# Shaping a minibinder for a Bacillales post-transcriptional regulator

The target is a post-transcriptional regulator from Bacillales.

Target sequence: MAIEYEALFQKFLPALISKRNEFIMQGYKTVTVEDIWDVCVKKKWRKRNVQTLRPYEMVEDLFSLSTAQYMTYTQIKESKTSNWFSELNQDELQLLLHGNGSEEP

Starting binder: SEEAAEAAEAGEPENPEAKRALVARMTELIEAGGMDDATRYFTQNVSKVTRRELDRFLGRQIDAAFNAGDEKAVKVLVKIIKIRLLYYKAKNQ

Structure prediction before any mutation:
Amino acid sequence: MAIEYEALFQKFLPALISKRNEFIMQGYKTVTVEDIWDVCVKKKWRKRNVQTLRPYEMVEDLFSLSTAQYMTYTQIKESKTSNWFSELNQDELQLLLHGNGSEEP
Amino acid sequence: SEEAAEAAEAGEPENPEAKRALVARMTELIEAGGMDDATRYFTQNVSKVTRRELDRFLGRQIDAAFNAGDEKAVKVLVKIIKIRLLYYKAKNQ
């Protein structure tokens, strides 16, 4: 599974690490920078052109993200996967296969 | 910058060095590992700058650091921005 906007992700990595460490200190030991980035791209910036965001705006949005918002996103993702026969996980493995992208929320 | 807004403030000069001094000192404290020290310093000195002036300055600083690929500067600046955001959130902003 490729990271969306990978060049931007790499430049933003110091901020993502800071946010991940914040979540880890709050007890969320399984959080990853990739998951935090995914929440930002798929929810925070869903209606935006990510490539036109100012870095300052991105940092503000990142640090406004609460643990509750993060967990809500991951729970919705898992619930959708469960309802759809775990297709999301299987869809990630099936990136080499057709038919998985049409089930986006 | 906020120069258009400063037309109304011509009588009390903007202190452009205050924002630079604030950020420079916070950078030193953060690089020494003192997030608590940096937060205290911010709280004690933020009244020396307007919120708008600080926002614009930090925005220009992190935009420039991003464009330059200056990972160390980005790391420090994101911590300063985080402290700023938490400060104004605590002030019911």

All structures and outcomes here are computed predictions that have not been verified by measurement.

## Polar contacts and the packing beside them

Problem: The binder's aspartate 63 to tryptophan, in helix 4: keep or toss?

Solution: Toss; predicted binding worsens greatly. Asp63 forms a salt bridge with target Arg54, rests against Pro55 and hydrogen-bonds to the Tyr56 backbone. The candidate has no reliable bound pose, probably because a bulky, neutral ring cannot replace those polar contacts. The starting binder remains the template, the best design so far, on which each candidate is built.

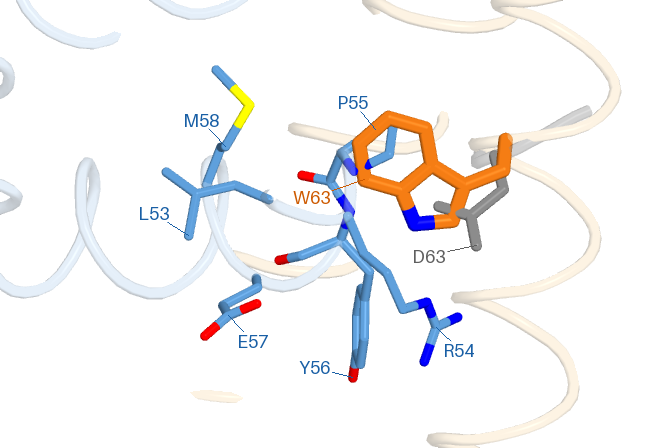
Aspartate 63 (gray) to tryptophan (orange), overlaid on the template's pose, with target residues including Arg54, Pro55 and Tyr56 in blue. These views use one predicted model apiece and draw its polar contacts as dashes; only those that persist from model to model count as bonds in the text.

Problem: Is binding diminished by mutating lysine 82 to arginine, in helix 5?

Solution: No; it is predicted to be enhanced. Arginine keeps lysine's salt bridge to target Glu22 and its contact with Phe63, and adds hydrogen bonds to Ser18. Its extra hydrogen-bond donors plausibly explain the gain. Arg82 joins the template.

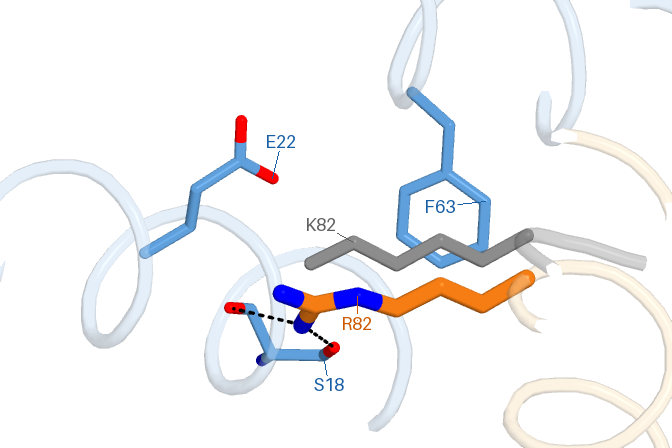
Lysine 82 to arginine, with target Ser18, Glu22 and Phe63.

Problem: How would you describe the impact of valine 78 to lysine, in helix 5?

Solution: Strongly negative, by prediction. Valine sits against target Ala15 and Phe63, whereas the candidate cannot be placed with confidence. Burying a charge on this nonpolar patch is probably costly, and Val78 stays.

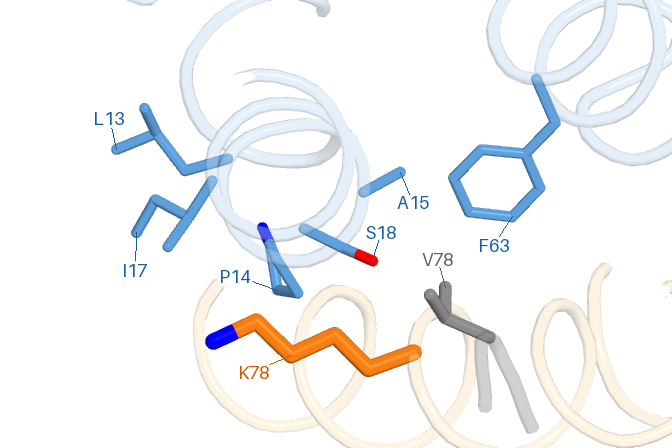
Valine 78 to lysine, overlaid on the template's pose near target Pro14, Ala15 and Phe63.

Problem: What does aspartate 55 to arginine, in helix 4, do to affinity?

Solution: It raises predicted affinity. Aspartate hydrogen-bonds to target Tyr56 but lies near Glu60, another negative charge. Arginine leans on Tyr56 and pairs with Glu60, apparently turning repulsion into attraction. The mutation is kept.

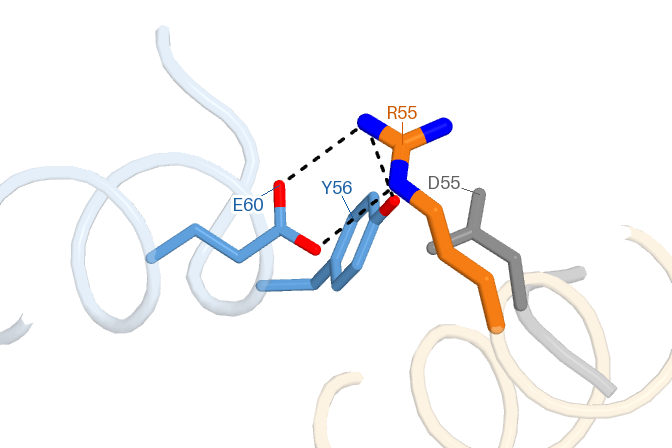
Aspartate 55 to arginine, with target Tyr56 and Glu60.

## Around the target's Pro14, Glu60 and Phe63

Problem: Tighter or looser binding after lysine 75 to isoleucine, in helix 5?

Solution: Neither, really, as modelled. Both residues touch target Pro14, suggesting that either carbon chain serves. Binder Phe66 gains contact with target Leu8 to no evident benefit, and the template keeps lysine.

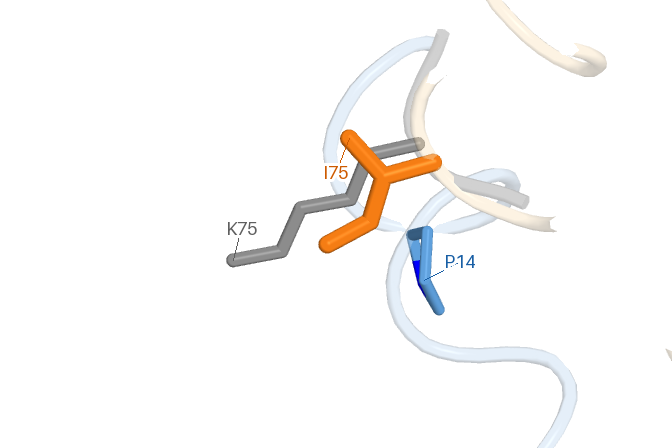
Lysine 75 to isoleucine, with target Pro14.

Problem: Does leucine 85 to arginine, in helix 5, render the binder less effective?

Solution: No, it is predicted to bind more effectively, and this becomes the template. Leucine contacts target Glu60 and Phe63, while arginine lies along Phe63 and Ser64. Binder Arg55 loses its salt bridge to target Glu60, so the contacts do not readily explain the gain.

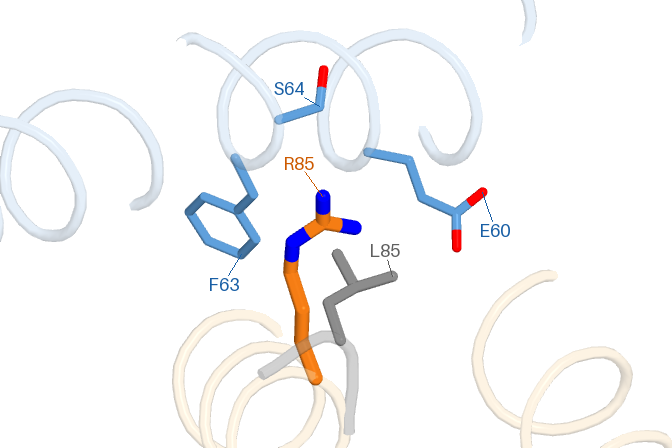
Leucine 85 to arginine, with target Glu60, Phe63 and Ser64.

Problem: Glycine 59 to tryptophan, in helix 4, with arginine 85 to histidine: keep or toss?

Solution: Toss; computed binding worsens sharply. Glycine only grazes target Arg54 and Tyr56, while tryptophan presses on both and on Glu57. Histidine still meets target Phe63 and Ser64, adding a hydrogen bond to the Phe63 backbone. However, binder Asp63 loses its bond to the target's Tyr56 backbone. Crowding by tryptophan may be responsible, but neither mutation is tested alone.

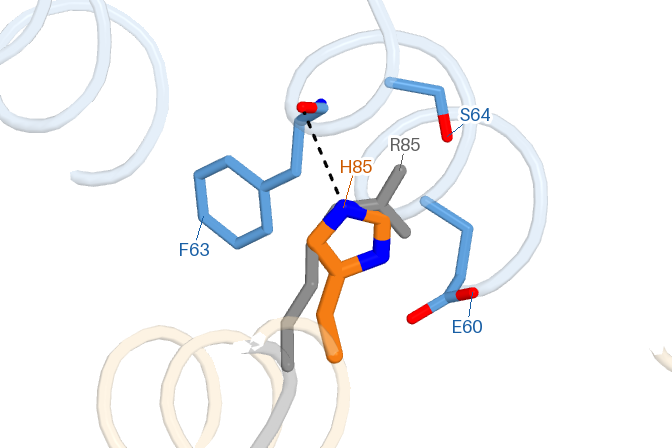
Arginine 85 to histidine, with target Glu60, Phe63 and Ser64.

Problem: Is binding diminished in the arginine 55 to tyrosine candidate?

Solution: Yes, predicted binding is diminished. Tyrosine keeps the contact with target Tyr56 and adds a hydrogen bond to it through the binder backbone. Elsewhere, binder Phe66 gains target Leu8 and binder Val78 loses target Pro14. These mixed changes offer no clear cause. Arg55 stays.

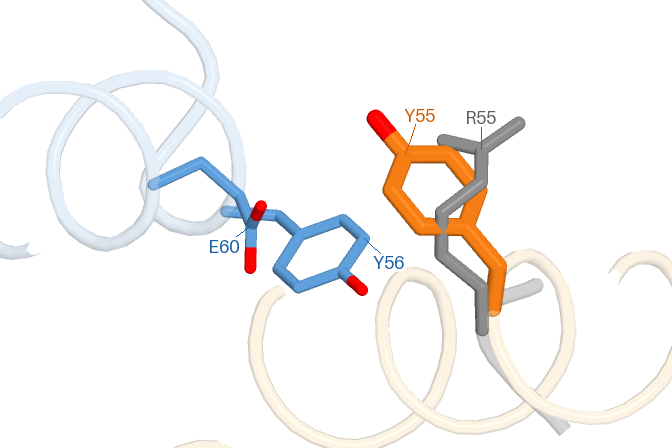
Arginine 55 to tyrosine, with target Tyr56 and Glu60.

Problem: How would you describe the impact of arginine 55 to alanine plus arginine 85 to glutamine?

Solution: Negative, most likely, so the template stands. Alanine scarcely reaches target Tyr56, and glutamine holds target Phe63 but loses Ser64. Reduced packing may explain the predicted loss, though each mutation's share is unknown.

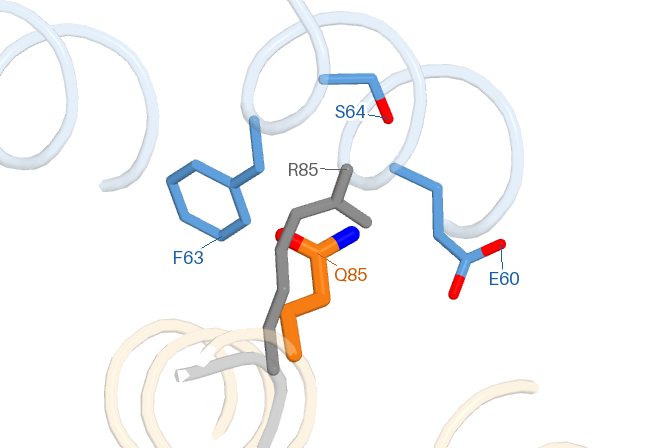
Arginine 85 to glutamine, with target Glu60, Phe63 and Ser64.

## The target's aromatic residues and their neighbours

Problem: What does phenylalanine 66 to glutamine, in helix 4, do to affinity?

Solution: It lowers predicted affinity greatly. The ring nestles against target Lys11, Phe12 and Pro55, and with glutamine no convincing complex emerges. A polar amide seems a poor substitute for that broad nonpolar face. Phe66 stays.

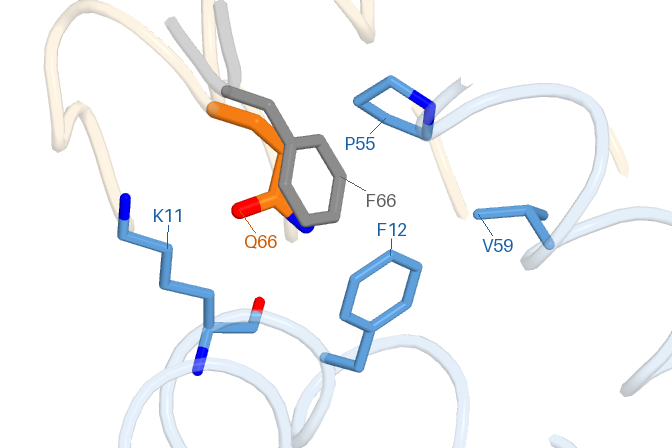
Phenylalanine 66 to glutamine, overlaid on the template's pose near target Lys11, Phe12 and Pro55.

Problem: Tighter or looser binding after isoleucine 81 to aspartate, in helix 5?

Solution: Looser, as modelled. Isoleucine spans target Tyr56 and Phe63; aspartate touches and hydrogen-bonds to Tyr56 alone. Binder Val78 and Arg82 also lose packing against target Pro14 and Phe63, respectively. New contacts from binder Arg55, Phe66 and Arg84 apparently cannot offset placing a charge beside aromatic rings. Ile81 stays.

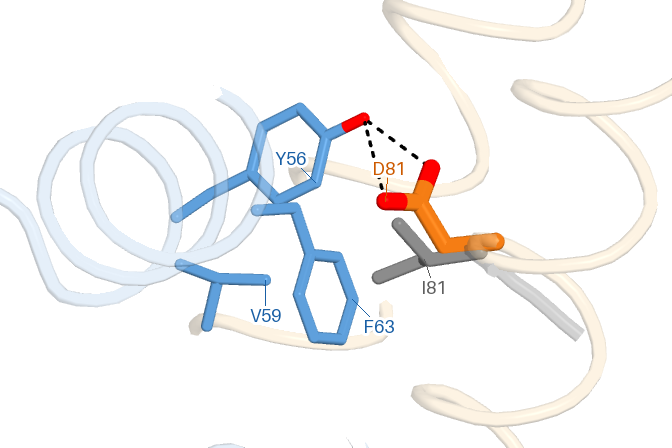
Isoleucine 81 to aspartate, with target Tyr56, Val59 and Phe63.

Problem: Does isoleucine 62 to tyrosine, in helix 4, with arginine 82 to histidine render the binder less effective?

Solution: No, it is expected to bind more effectively. Where isoleucine touches only target Tyr56, tyrosine also covers Pro55 and Val59. Histidine trades the salt bridge with target Glu22 for hydrogen bonds and packing with Ser18 and Glu22, while retaining Phe63. Binder Arg55 regains its bridge to target Glu60. Either mutation could drive the gain, and both enter the template.

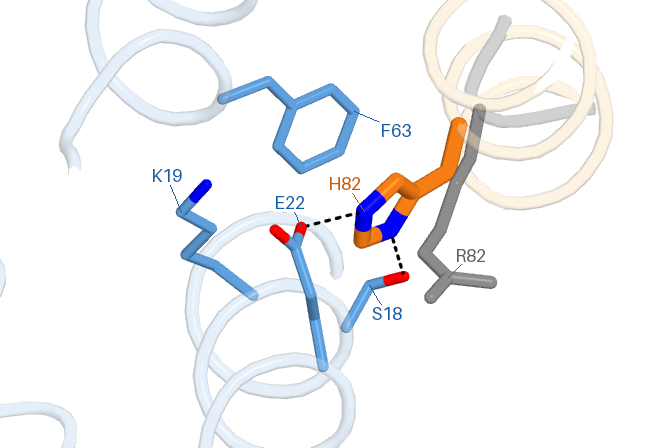
Arginine 82 to histidine, with target Ser18, Lys19, Glu22 and Phe63.

## Along the target from Arg54 to Ser64

Problem: Arginine 55 to tyrosine on this new template: keep or toss?

Solution: Either; predicted binding is about the same, so Arg55 remains. Tyrosine rests on target Tyr56 and Glu60 without arginine's salt bridge, but binder Arg85 now pairs with that glutamate. This handover may explain why a previously harmful mutation is tolerated.

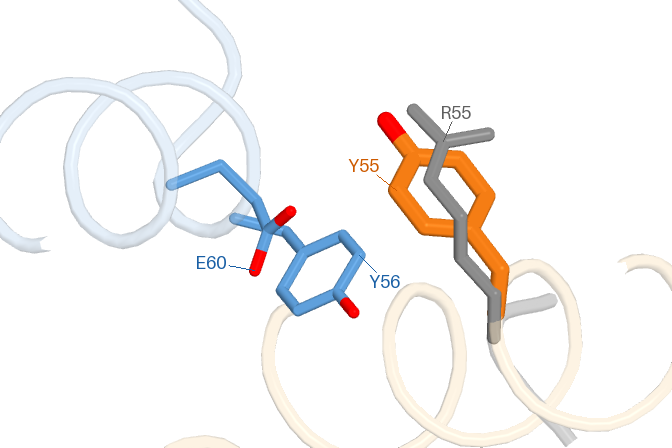
Arginine 55 to tyrosine, beside target Tyr56 and Glu60.

Problem: Is binding diminished by aspartate 63 to tyrosine together with arginine 85 to histidine?

Solution: Yes, diminished in the prediction, and neither is kept. Tyrosine touches target Pro55 but forfeits aspartate's links to Arg54 and the Tyr56 backbone. Histidine retains target Phe63 and Ser64, again adding a backbone hydrogen bond. The lost aspartate is a plausible cause, although histidine may contribute.

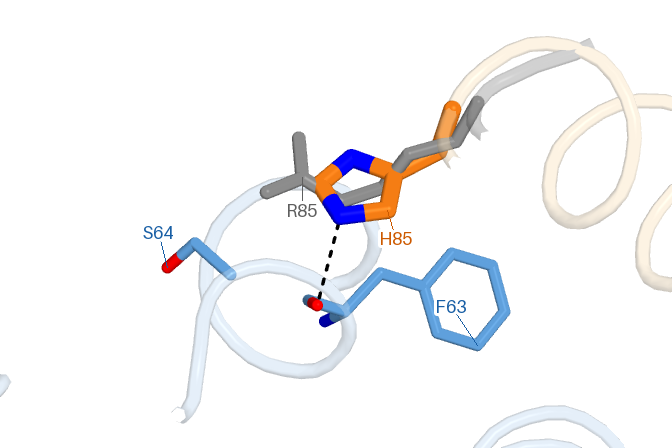
Arginine 85 to histidine, with target Phe63 and Ser64.

Problem: How would you describe the impact of tyrosine 62 to lysine?

Solution: Severely negative for predicted binding. Tyrosine covers target Pro55, Tyr56 and Val59, while the lysine candidate finds no dependable placement. A flexible, charged chain probably suits this nonpolar surface poorly. Tyr62 stays.

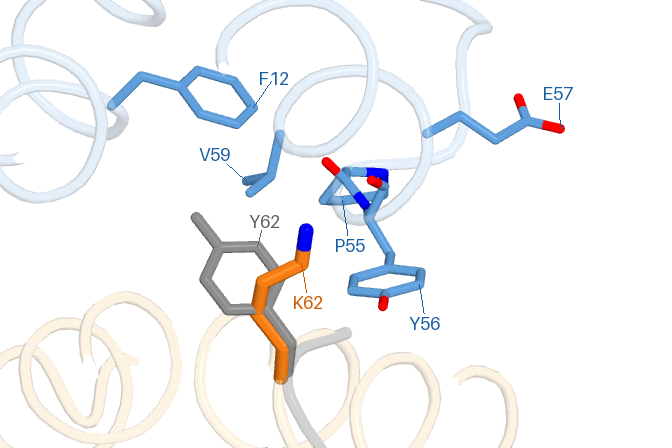
Tyrosine 62 to lysine, overlaid on the template's pose near target Pro55, Tyr56 and Val59.

Problem: What does returning arginine 85 to leucine do to affinity?

Solution: Nothing meaningful; computed affinity holds steady, and the template is unchanged. Leucine keeps target Phe63 and gives up Ser64. Arginine's earlier advantage therefore seems to depend on the surrounding binder residues.

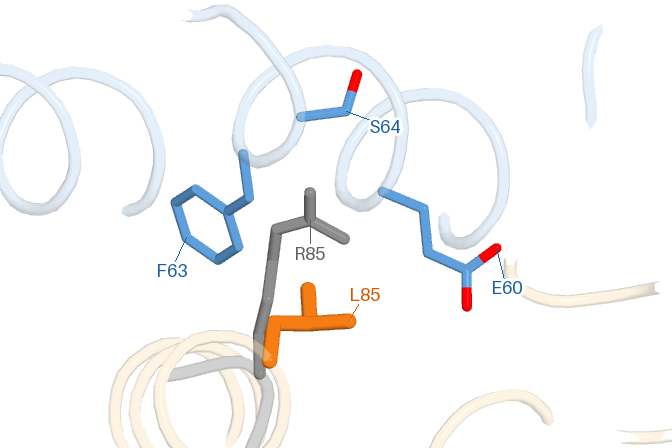
Arginine 85 to leucine, with target Glu60, Phe63 and Ser64.

Problem: Tighter or looser binding after arginine 60 to valine and tyrosine 62 to phenylalanine, both in helix 4?

Solution: Neither, by prediction, so the template stands. Position 60 merely brushes target Arg54 with either side chain. Phenylalanine keeps tyrosine's contacts and adds target Phe12, suggesting that the ring matters more than the hydroxyl.

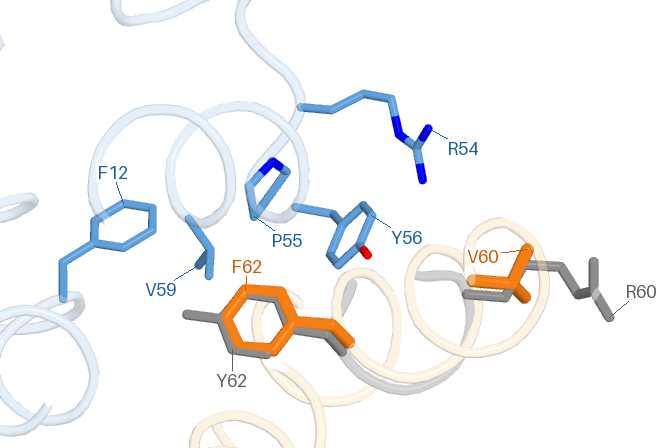
Arginine 60 to valine and tyrosine 62 to phenylalanine, with target Phe12, Arg54, Pro55, Tyr56 and Val59.

## The whole interface

The best design combines aspartate 55 to arginine, isoleucine 62 to tyrosine, lysine 82 to histidine and leucine 85 to arginine. It is predicted to bind far better than the starting binder.

Final sequence: SEEAAEAAEAGEPENPEAKRALVARMTELIEAGGMDDATRYFTQNVSKVTRRELRRFLGRQYDAAFNAGDEKAVKVLVKIIHIRRLYYKAKNQ

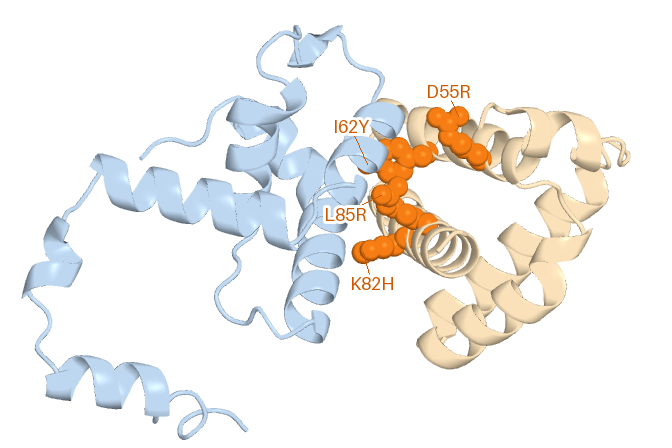
The final complex, with the target pale blue, the binder pale orange and side chains that differ from the start as orange spheres.

The predictions favor a nonpolar core on binder helices 4 and 5. That means aromatic rings at 62 and 66 around target Pro55, valine at 78 against target Pro14 and Ala15, and isoleucine at 81 against target Tyr56 and Phe63.

Around this core, they favor aspartate at 63 for the target's Arg54 and Tyr56 backbone, and histidine or arginine at 82 for target Ser18 and Glu22. Arginine suits binder positions 55 and 85, although the final template also tolerates tyrosine at 55 or leucine at 85.

They disfavor charged or polar replacements in the core, an acid facing target Glu60, and bulky rings in place of binder Asp63. Tryptophan at binder position 59 is also suspect, though it is never tested alone.